Side chain changes in a nanobody against an SRPBCC domain protein

A helix-borne tyrosine, in the company of several tryptophans, is the most distinctive residue of this site on an SRPBCC domain-containing protein from an Actinomycetes bacterium. All structures here were computed, and the effect of each change was inferred from the predicted interface rather than measured.

Target sequence: MSTMEALPPIRKSITVDAPVATAFETFTRGMGSWWPAGSHSIHEGRVEEVVFDEKAGGRVFERTATGEEEDWADVLAWDPPNGFTLLWRVNPERGATEVEVRFTPQGEGTRVDLEHRGWDAIGDAEGRTGYDNGWDFVLRRYSEASTSE

Starting nanobody: QVQLQESGGGLVQAGGSLRLSCAASERTISGYDVGWFRQGPGKEREFAAAIWWGGDRTYYADSVKGRFTISRDNDKNTVYLQMNSLKPDDTAVYYCAAGEGGLVGPSRVEEDYDYWGQGTQVTVSS

Computed backbone of the complex, before any changes:
Amino acid sequence: MSTMEALPPIRKSITVDAPVATAFETFTRGMGSWWPAGSHSIHEGRVEEVVFDEKAGGRVFERTATGEEEDWADVLAWDPPNGFTLLWRVNPERGATEVEVRFTPQGEGTRVDLEHRGWDAIGDAEGRTGYDNGWDFVLRRYSEASTSE
Amino acid sequence: QVQLQESGGGLVQAGGSLRLSCAASERTISGYDVGWFRQGPGKEREFAAAIWWGGDRTYYADSVKGRFTISRDNDKNTVYLQMNSLKPDDTAVYYCAAGEGGLVGPSRVEEDYDYWGQGTQVTVSS
């Protein structure tokens, strides 16, 4: 039961200059090419790749050159090229939240809608604020990677 | 705009301890990652420690791991760097910096930090 102090979902919407299938592939299969893993990862500059398993039941995780893996999320739903849903669990002690991303044609490009929810369930106002800012940063990198490429 | 001011620097004997403070004003640092960077004589500025906006994930440069501890007190709008077992190689100007929150952990890269303090000198004598 939510009140004025409720922690509503984070919602972001951007448009990228690429067809839906391309925008989807860039976000998922191509995540390692645009995600700022050197600064936005668990293993820092030791991260060699970011892997997005392209299936329900898969994982999103980072891997070091020496084979260490750290999970970011589980793939809960996989609906290419239209969207996916993740169980975001980078910090187990804070609890898990859900990230849903949808891709919709918009003119010659694609509208990308991201919703990160579950903040009320875990009671994490500071987490919501941090992720709200962090998604703006990460989505700018994604948008730049999606331009005509 | 977040304004940051470092304090707590000074001269300390090797093996000693200092506690640096990074006090924020004008705006809260809640929701920001905070990092400590340092620049020794004749060296480039380097990462020392960072704390995630949530407070529960911290990173340290290998050169300070086990000796330095970063913490935050959002109620006091302040981040601390406890520096123990200090060595002459720790001599540097120490800067605190604040940046937009990371998704999986705090940033260790200077370019991700938008707001910087003026620095506080730490000198460790042999």
């Amino acid at each position: 039961m939510s009140t004025m102090e409720a922690l509503p979902p984070i919602r972001k919407s951007i448009t990228v200059d690429a067809p839906v299938a391309t925008a989807f592939e860039t976000f998922t299969r191509g995540m390692g090419s645009w995600w700022p893993a050197g600064s936005h990862s668990i293993h820092e500059g030791r991260v060699e790749e970011v892997v997005f398993d392209e299936k329900a039941g898969g994982r999103v995780f980072e891997r070091t050159a020496t084979g260490e893996e750290e999970d970011w999320a589980d793939v809960l739903a996989w609906d290419p090229p239209n969207g996916f849903t993740l169980l975001w669990r980078v910090n187990p002690e804070r609890g898990a939240t859900e990230v849903e991303v949808r891709f919709t044609p918009q003119g010659e490009g694609t509208r990308v809608d991201l919703e990160h929810r579950g903040w009320d369930a875990i009671g994490d106002a500071e987490g919501r604020t941090g992720y709200d800012n962090g998604w703006d940063f990460v989505l700018r990198r994604y948008s730049e990677a999606s331009t005509s490429e | 705009q977040v304004q940051l001011q470092e304090s707590g620097g000074g001269l300390v004997q090797a093996g000693g301890s200092l506690r640096l403070s990074c006090a924020a004003s004008e705006r809260t640092i809640s929701g920001y990652d905070v990092g400590w960077f340092r620049q020794g004589p004749g060296k480039e500025r380097e990462f020392a420690a960072a704390i995630w906006w949530g407070g529960d994930r911290t990173y340290y440069a290998d050169s300070v791991k086990g000796r330095f501890t970063i913490s935050r007190d959002n109620d006091k709008n302040t981040v601390y760097l406890q520096m123990n077992s200090l060595k002459p190689d720790d001599t540097a100007v120490y800067y605190c910096a604040a940046g937009e929150g990371g998704l999986v952990g705090p940033s260790r890269v200077e370019e991700d930090y938008d707001y910087w303090g003026q620095g506080t000198q730490v000198t460790v004598s042999s």

Numbering runs sequentially along each chain and follows no antibody scheme. Every change was made in the binder, starting from the incumbent, the best design so far.

The first variant changed R to P at position 57 in CDR2 and G to V at position 102 in CDR3. R57 had rested on target I42 and hydrogen bonded to the V90 backbone, while G102 grazed target H40. This binder was predicted to underperform the incumbent. It had no reliable placement, perhaps because proline cannot donate that bond or valine crowded the loop.

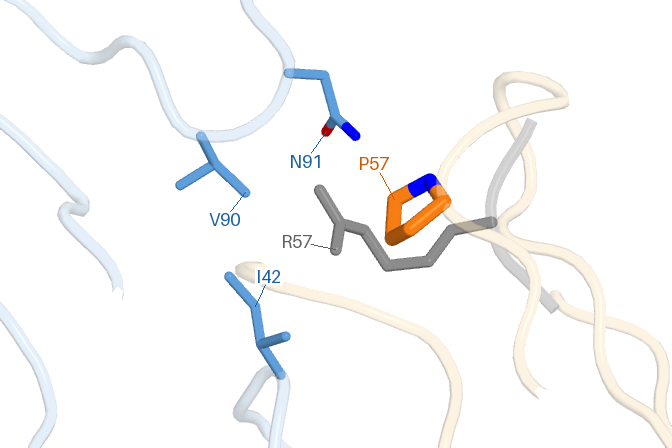
R to P at position 57 near target I42, V90 and N91, with the old side chain gray, the new orange and target residues blue. Dashes in these pictures mark polar contacts in a single prediction; only those that persist from model to model count as bonds in the text.

In CDR1 came S to G at position 30 and G to I at position 31, where the old residues brushed target E126, T129, G130 and N133. For predicted binding, the pair was essentially inconsequential, and it was dropped. I31 leaned on target T129, but binder W53 and N74 lost target E126, so gains and losses may have cancelled.

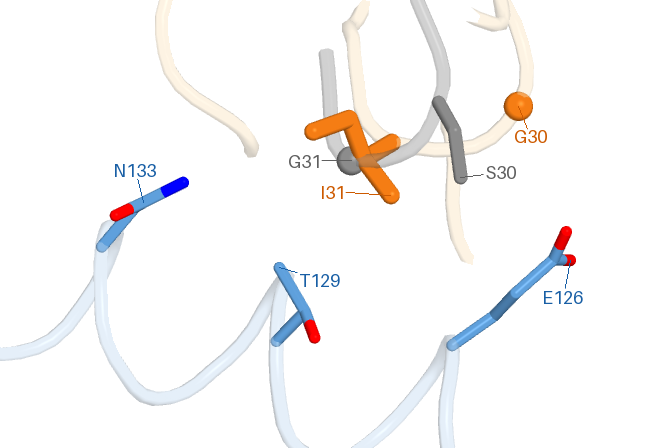
S to G at position 30 and G to I at position 31, near target E126, T129 and N133.

Next were V to D at position 104 and D to E at position 112, both in CDR3. V104 had nestled against target H40, S41, W72 and V90, and D112 hydrogen bonded to target S39. Relative to the incumbent, these changes lowered predicted affinity. No dependable pose emerged, plausibly because burying a carboxylate in valine's place is costly.

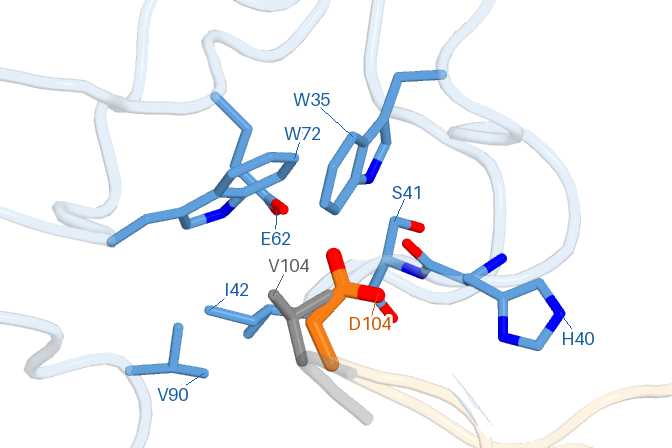
V to D at position 104, near target H40, S41, W72 and V90.

Another CDR3 variant combined R to K at position 108 with D to W at position 112, replacing a salt bridge partner of target E44 and the hydrogen bond partner of S39. Modelled binding suffered. With no trustworthy pose, the contacts could not say which change was responsible.

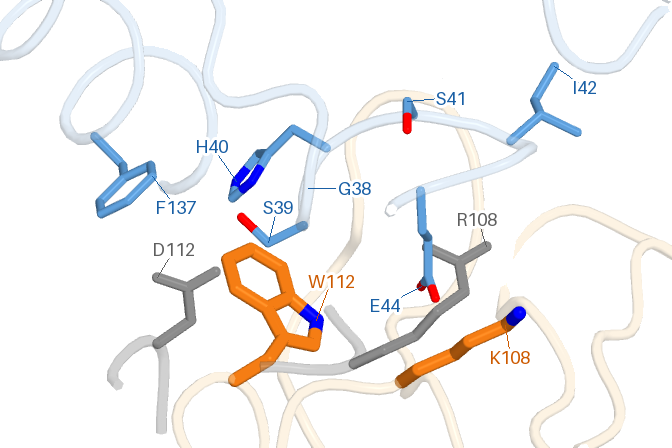
R to K at position 108 and D to W at position 112, near target S39 and E44.

L to N at position 103 came with D to V at position 112. L103 had sat among target W35, Y131, G134, W135 and V138, its backbone bonded to Y131. The predicted outcome for target engagement was a loss. The binder's placement became uncertain, and a polar amide probably suited that greasy pocket poorly, though valine also could not keep D112's bond.

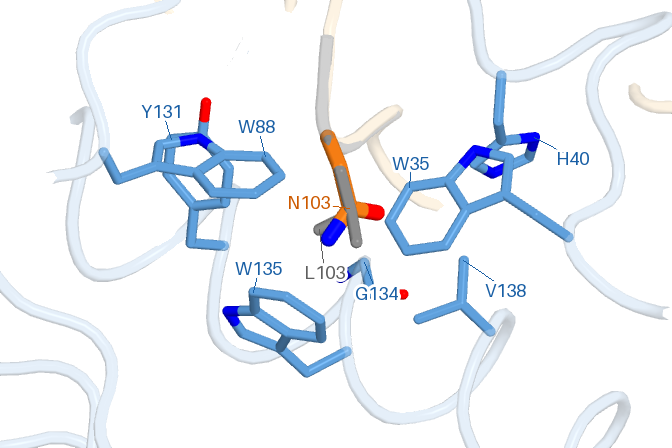
L to N at position 103, near target W35, Y131, W135 and V138.

Then came G to W at position 54 in CDR2, with R to W at position 108 and D to E at position 114 in CDR3. G54's backbone had bonded to target R94, R108 paired with target E44, and D114 had no steady partner. This binder was predicted to outbind the incumbent by a wide margin and replaced it. W54 lay against target N91, R94, W119, D124, G127 and Y131, hydrogen bonding to N91 and D124. W108 covered target G38, S39, E44 and G45, while E114 stayed free. The two indoles probably buried more surface, although neither was added alone.

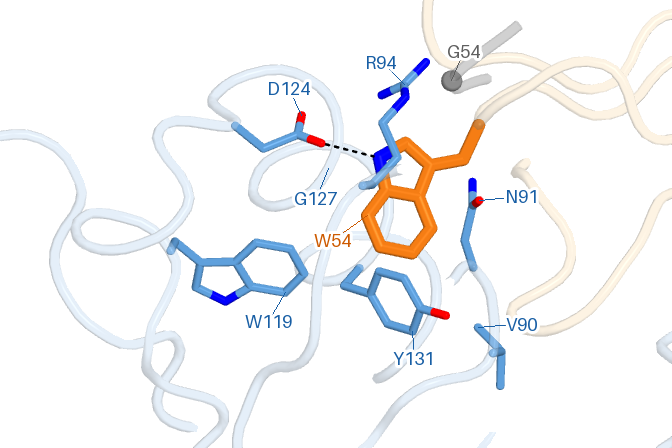
G to W at position 54, near target N91, R94, W119, D124 and Y131.

G to Y at position 31 was paired with V to A at position 109. G31 had skimmed target E126, and V109 touched target S39. For predicted binding, the pair was beneficial, and both were kept. Y31 settled on target E126 and T129 while A109 made no lasting contact, so the ring may have outweighed the lost valine contact.

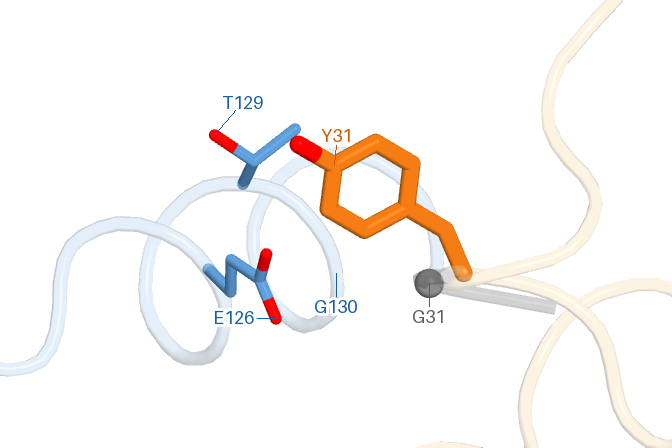
G to Y at position 31, near target E126, T129 and G130.

G to N at position 102 and L to E at position 103 altered the glycine beside target H40 and the leucine in the aromatic pocket. Against the incumbent, they sharply lowered predicted affinity. No convincing pose remained, as might be expected from a charge among tryptophans, though losing glycine could also have strained the loop.

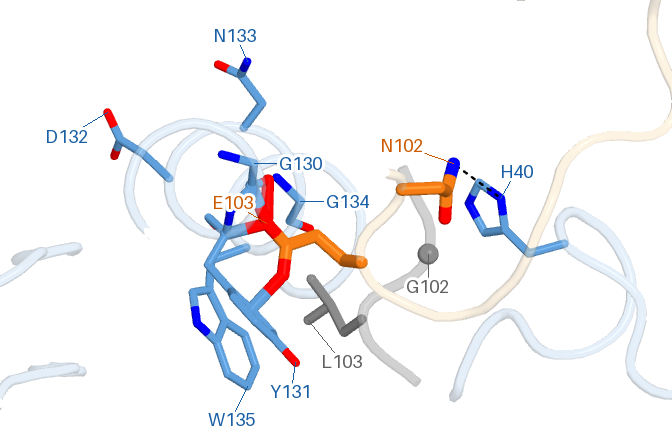
G to N at position 102 and L to E at position 103, near target H40, Y131 and W135.

G to A at position 55 and G to D at position 105 replaced glycines that lightly touched the target, the first at N91 and R94, the second at H40 and S41. Computed binding suffered badly. The pose shifted, binder R57 lost target I42, and D105 sat near target E62, suggesting repulsion between the acids.

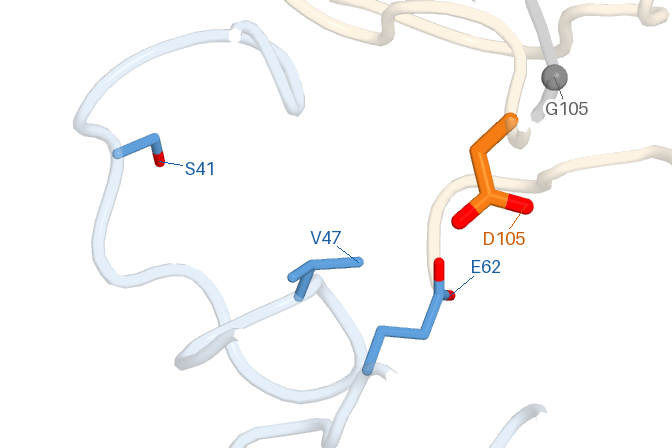
G to D at position 105, near target S41, V47 and E62.

D to M at position 33 in CDR1 accompanied Y to D at position 59 in CDR2. D33 had no stable target contact, whereas Y59 lay on target I42 and E44 and bonded to the S41 and I42 backbones. The predicted outcome was a large improvement, making this the incumbent. M33 found no partner and D59 only grazed target E44 and G45, so their own contacts did not explain it. CDR3 may have seated better, since binder E100, W108 and E114 gained target N133, R46 and F137, respectively.

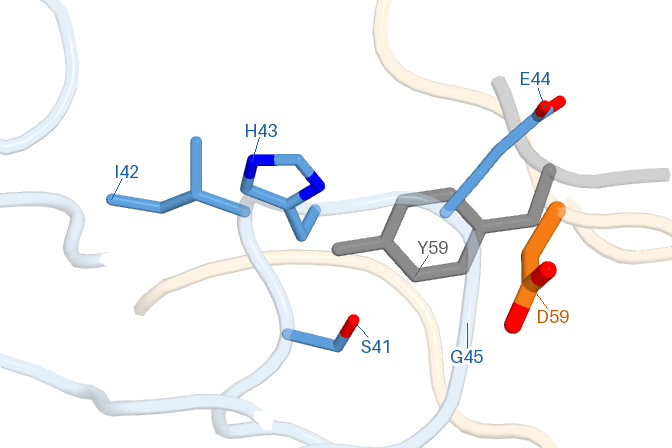
Y to D at position 59, near target S41, I42, E44 and G45.

G to Y at position 55 and R to D at position 57 replaced the glycine near target N91 and R94 and the arginine holding target I42 and V90. This binder was predicted to fall far short of the incumbent. It could not be placed reliably, possibly owing to crowding at 55 or the missing arginine contacts.

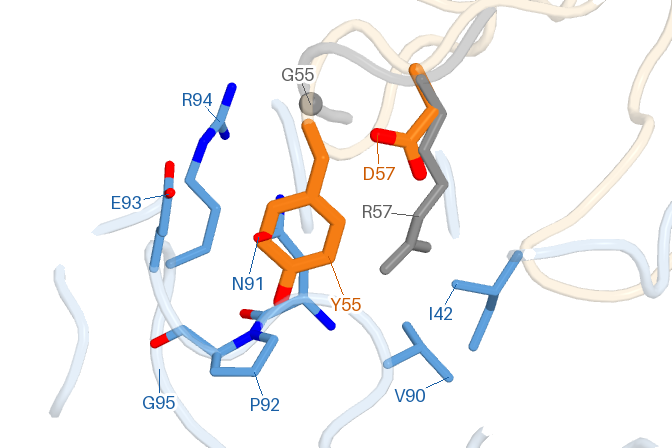
G to Y at position 55 and R to D at position 57, laid onto the earlier pose near target I42, V90, N91 and R94.

L to M at position 103 was tried with D to V at position 112. L103 still filled its pocket, and D112 now touched target P36, bonded to the G38 backbone and formed a salt bridge with R141. For predicted binding, the pair was very harmful. No credible pose resulted. Valine cannot form that bridge, and flexible methionine may have fitted less snugly than leucine.

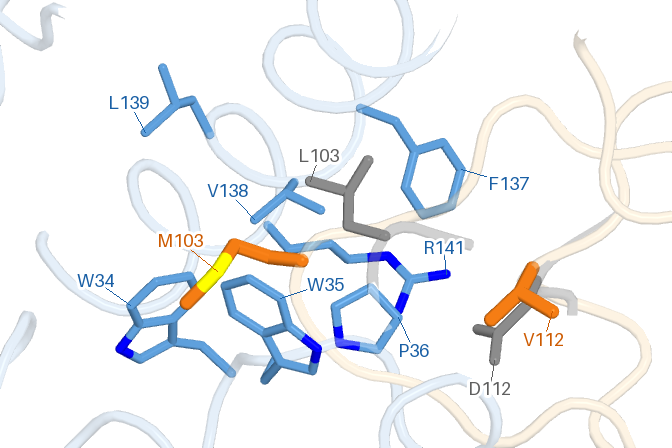
L to M at position 103 and D to V at position 112, laid onto the earlier pose near target W35, P36, V138 and R141.

G to N at position 55 and D to R at position 59 changed residues that had only brushed the target, around N91 and E44 respectively. With the incumbent as baseline, they lowered expected affinity. Yet N55 met target N91, and R59 hydrogen bonded to target S41 and H43. Binder W108 lost target R46, which may have mattered more than the added bonds.

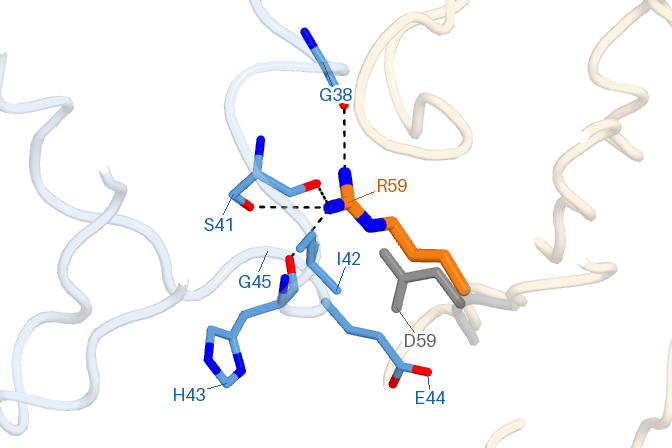
D to R at position 59, near target S41, H43 and E44.

D to N at position 59 and L to I at position 103 altered the acid skirting target E44 and G45 and the pocket leucine. Predicted binding suffered. N59 rested on target E44 and I103 kept all of leucine's partners, so the contacts offered no explanation. Altered branching or the lost charge might have been responsible.

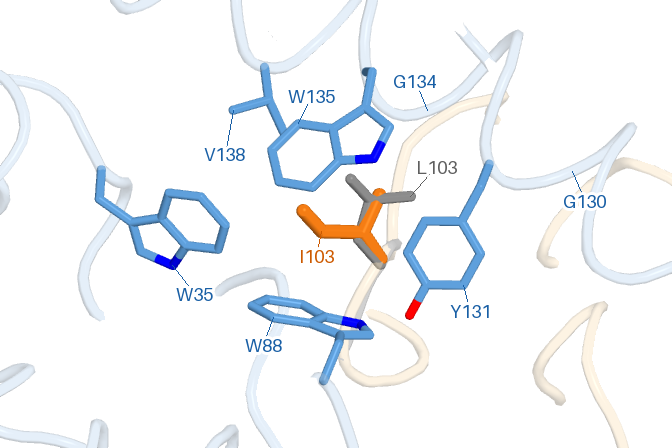
L to I at position 103, near target W35, Y131, W135 and V138.

Y to G at position 31, W to R at position 108 and E to D at position 114 restored starting residues. On the target, Y31 had covered T129 and G130, W108 had met G38 and R46, and E114 had reached F137. The predicted outcome was a large loss. R108 lay on target G45, while G31 and D114 made only glancing contacts, suggesting that the larger side chains had collectively supplied useful packing.

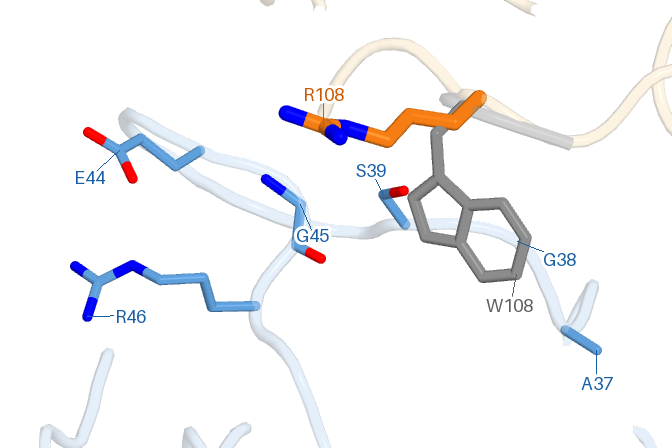
W to R at position 108, near target G38, G45 and R46.

The best design overall carried Y31, M33, W54, D59, W108, A109 and E114. Its interface was modelled with confidence, and it was predicted to bind far better than the start.

Final sequence: QVQLQESGGGLVQAGGSLRLSCAASERTISYYMVGWFRQGPGKEREFAAAIWWWGDRTDYADSVKGRFTISRDNDKNTVYLQMNSLKPDDTAVYYCAAGEGGLVGPSWAEEDYEYWGQGTQVTVSS

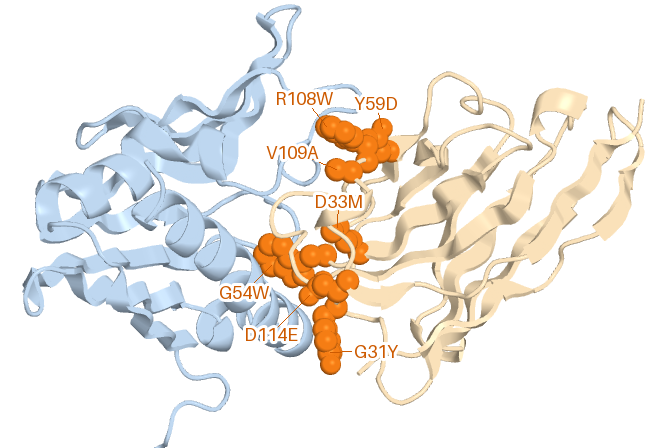
The whole final complex, with the target pale blue, the binder pale orange and side chains that differ from the start as orange spheres.

For this target, the predictions favored a hydrophobic center, with binder L103 in the pocket around target Y131 and W135, and binder V104 against target H40, W72, W88 and V90. Beside it they favored aromatic bulk: binder W52, W53 and W54 spanning target V90 to Y131, Y31 on the helix at target T129, and W108 on the loop at target G38 and R46. Polar support came from binder R57, donating to the target V90 backbone, and binder D112, pairing with target R141. Binder M33 and D59 were favored as a pair, for unclear reasons.

The predictions disfavored variants with polar residues at binder positions 103 or 104, even close substitutes for L103, an acid at 105 near target E62, or replacements for binder R57, D112, G55 or G102. Since every variant combined changes, each of these single-position preferences remains an inference.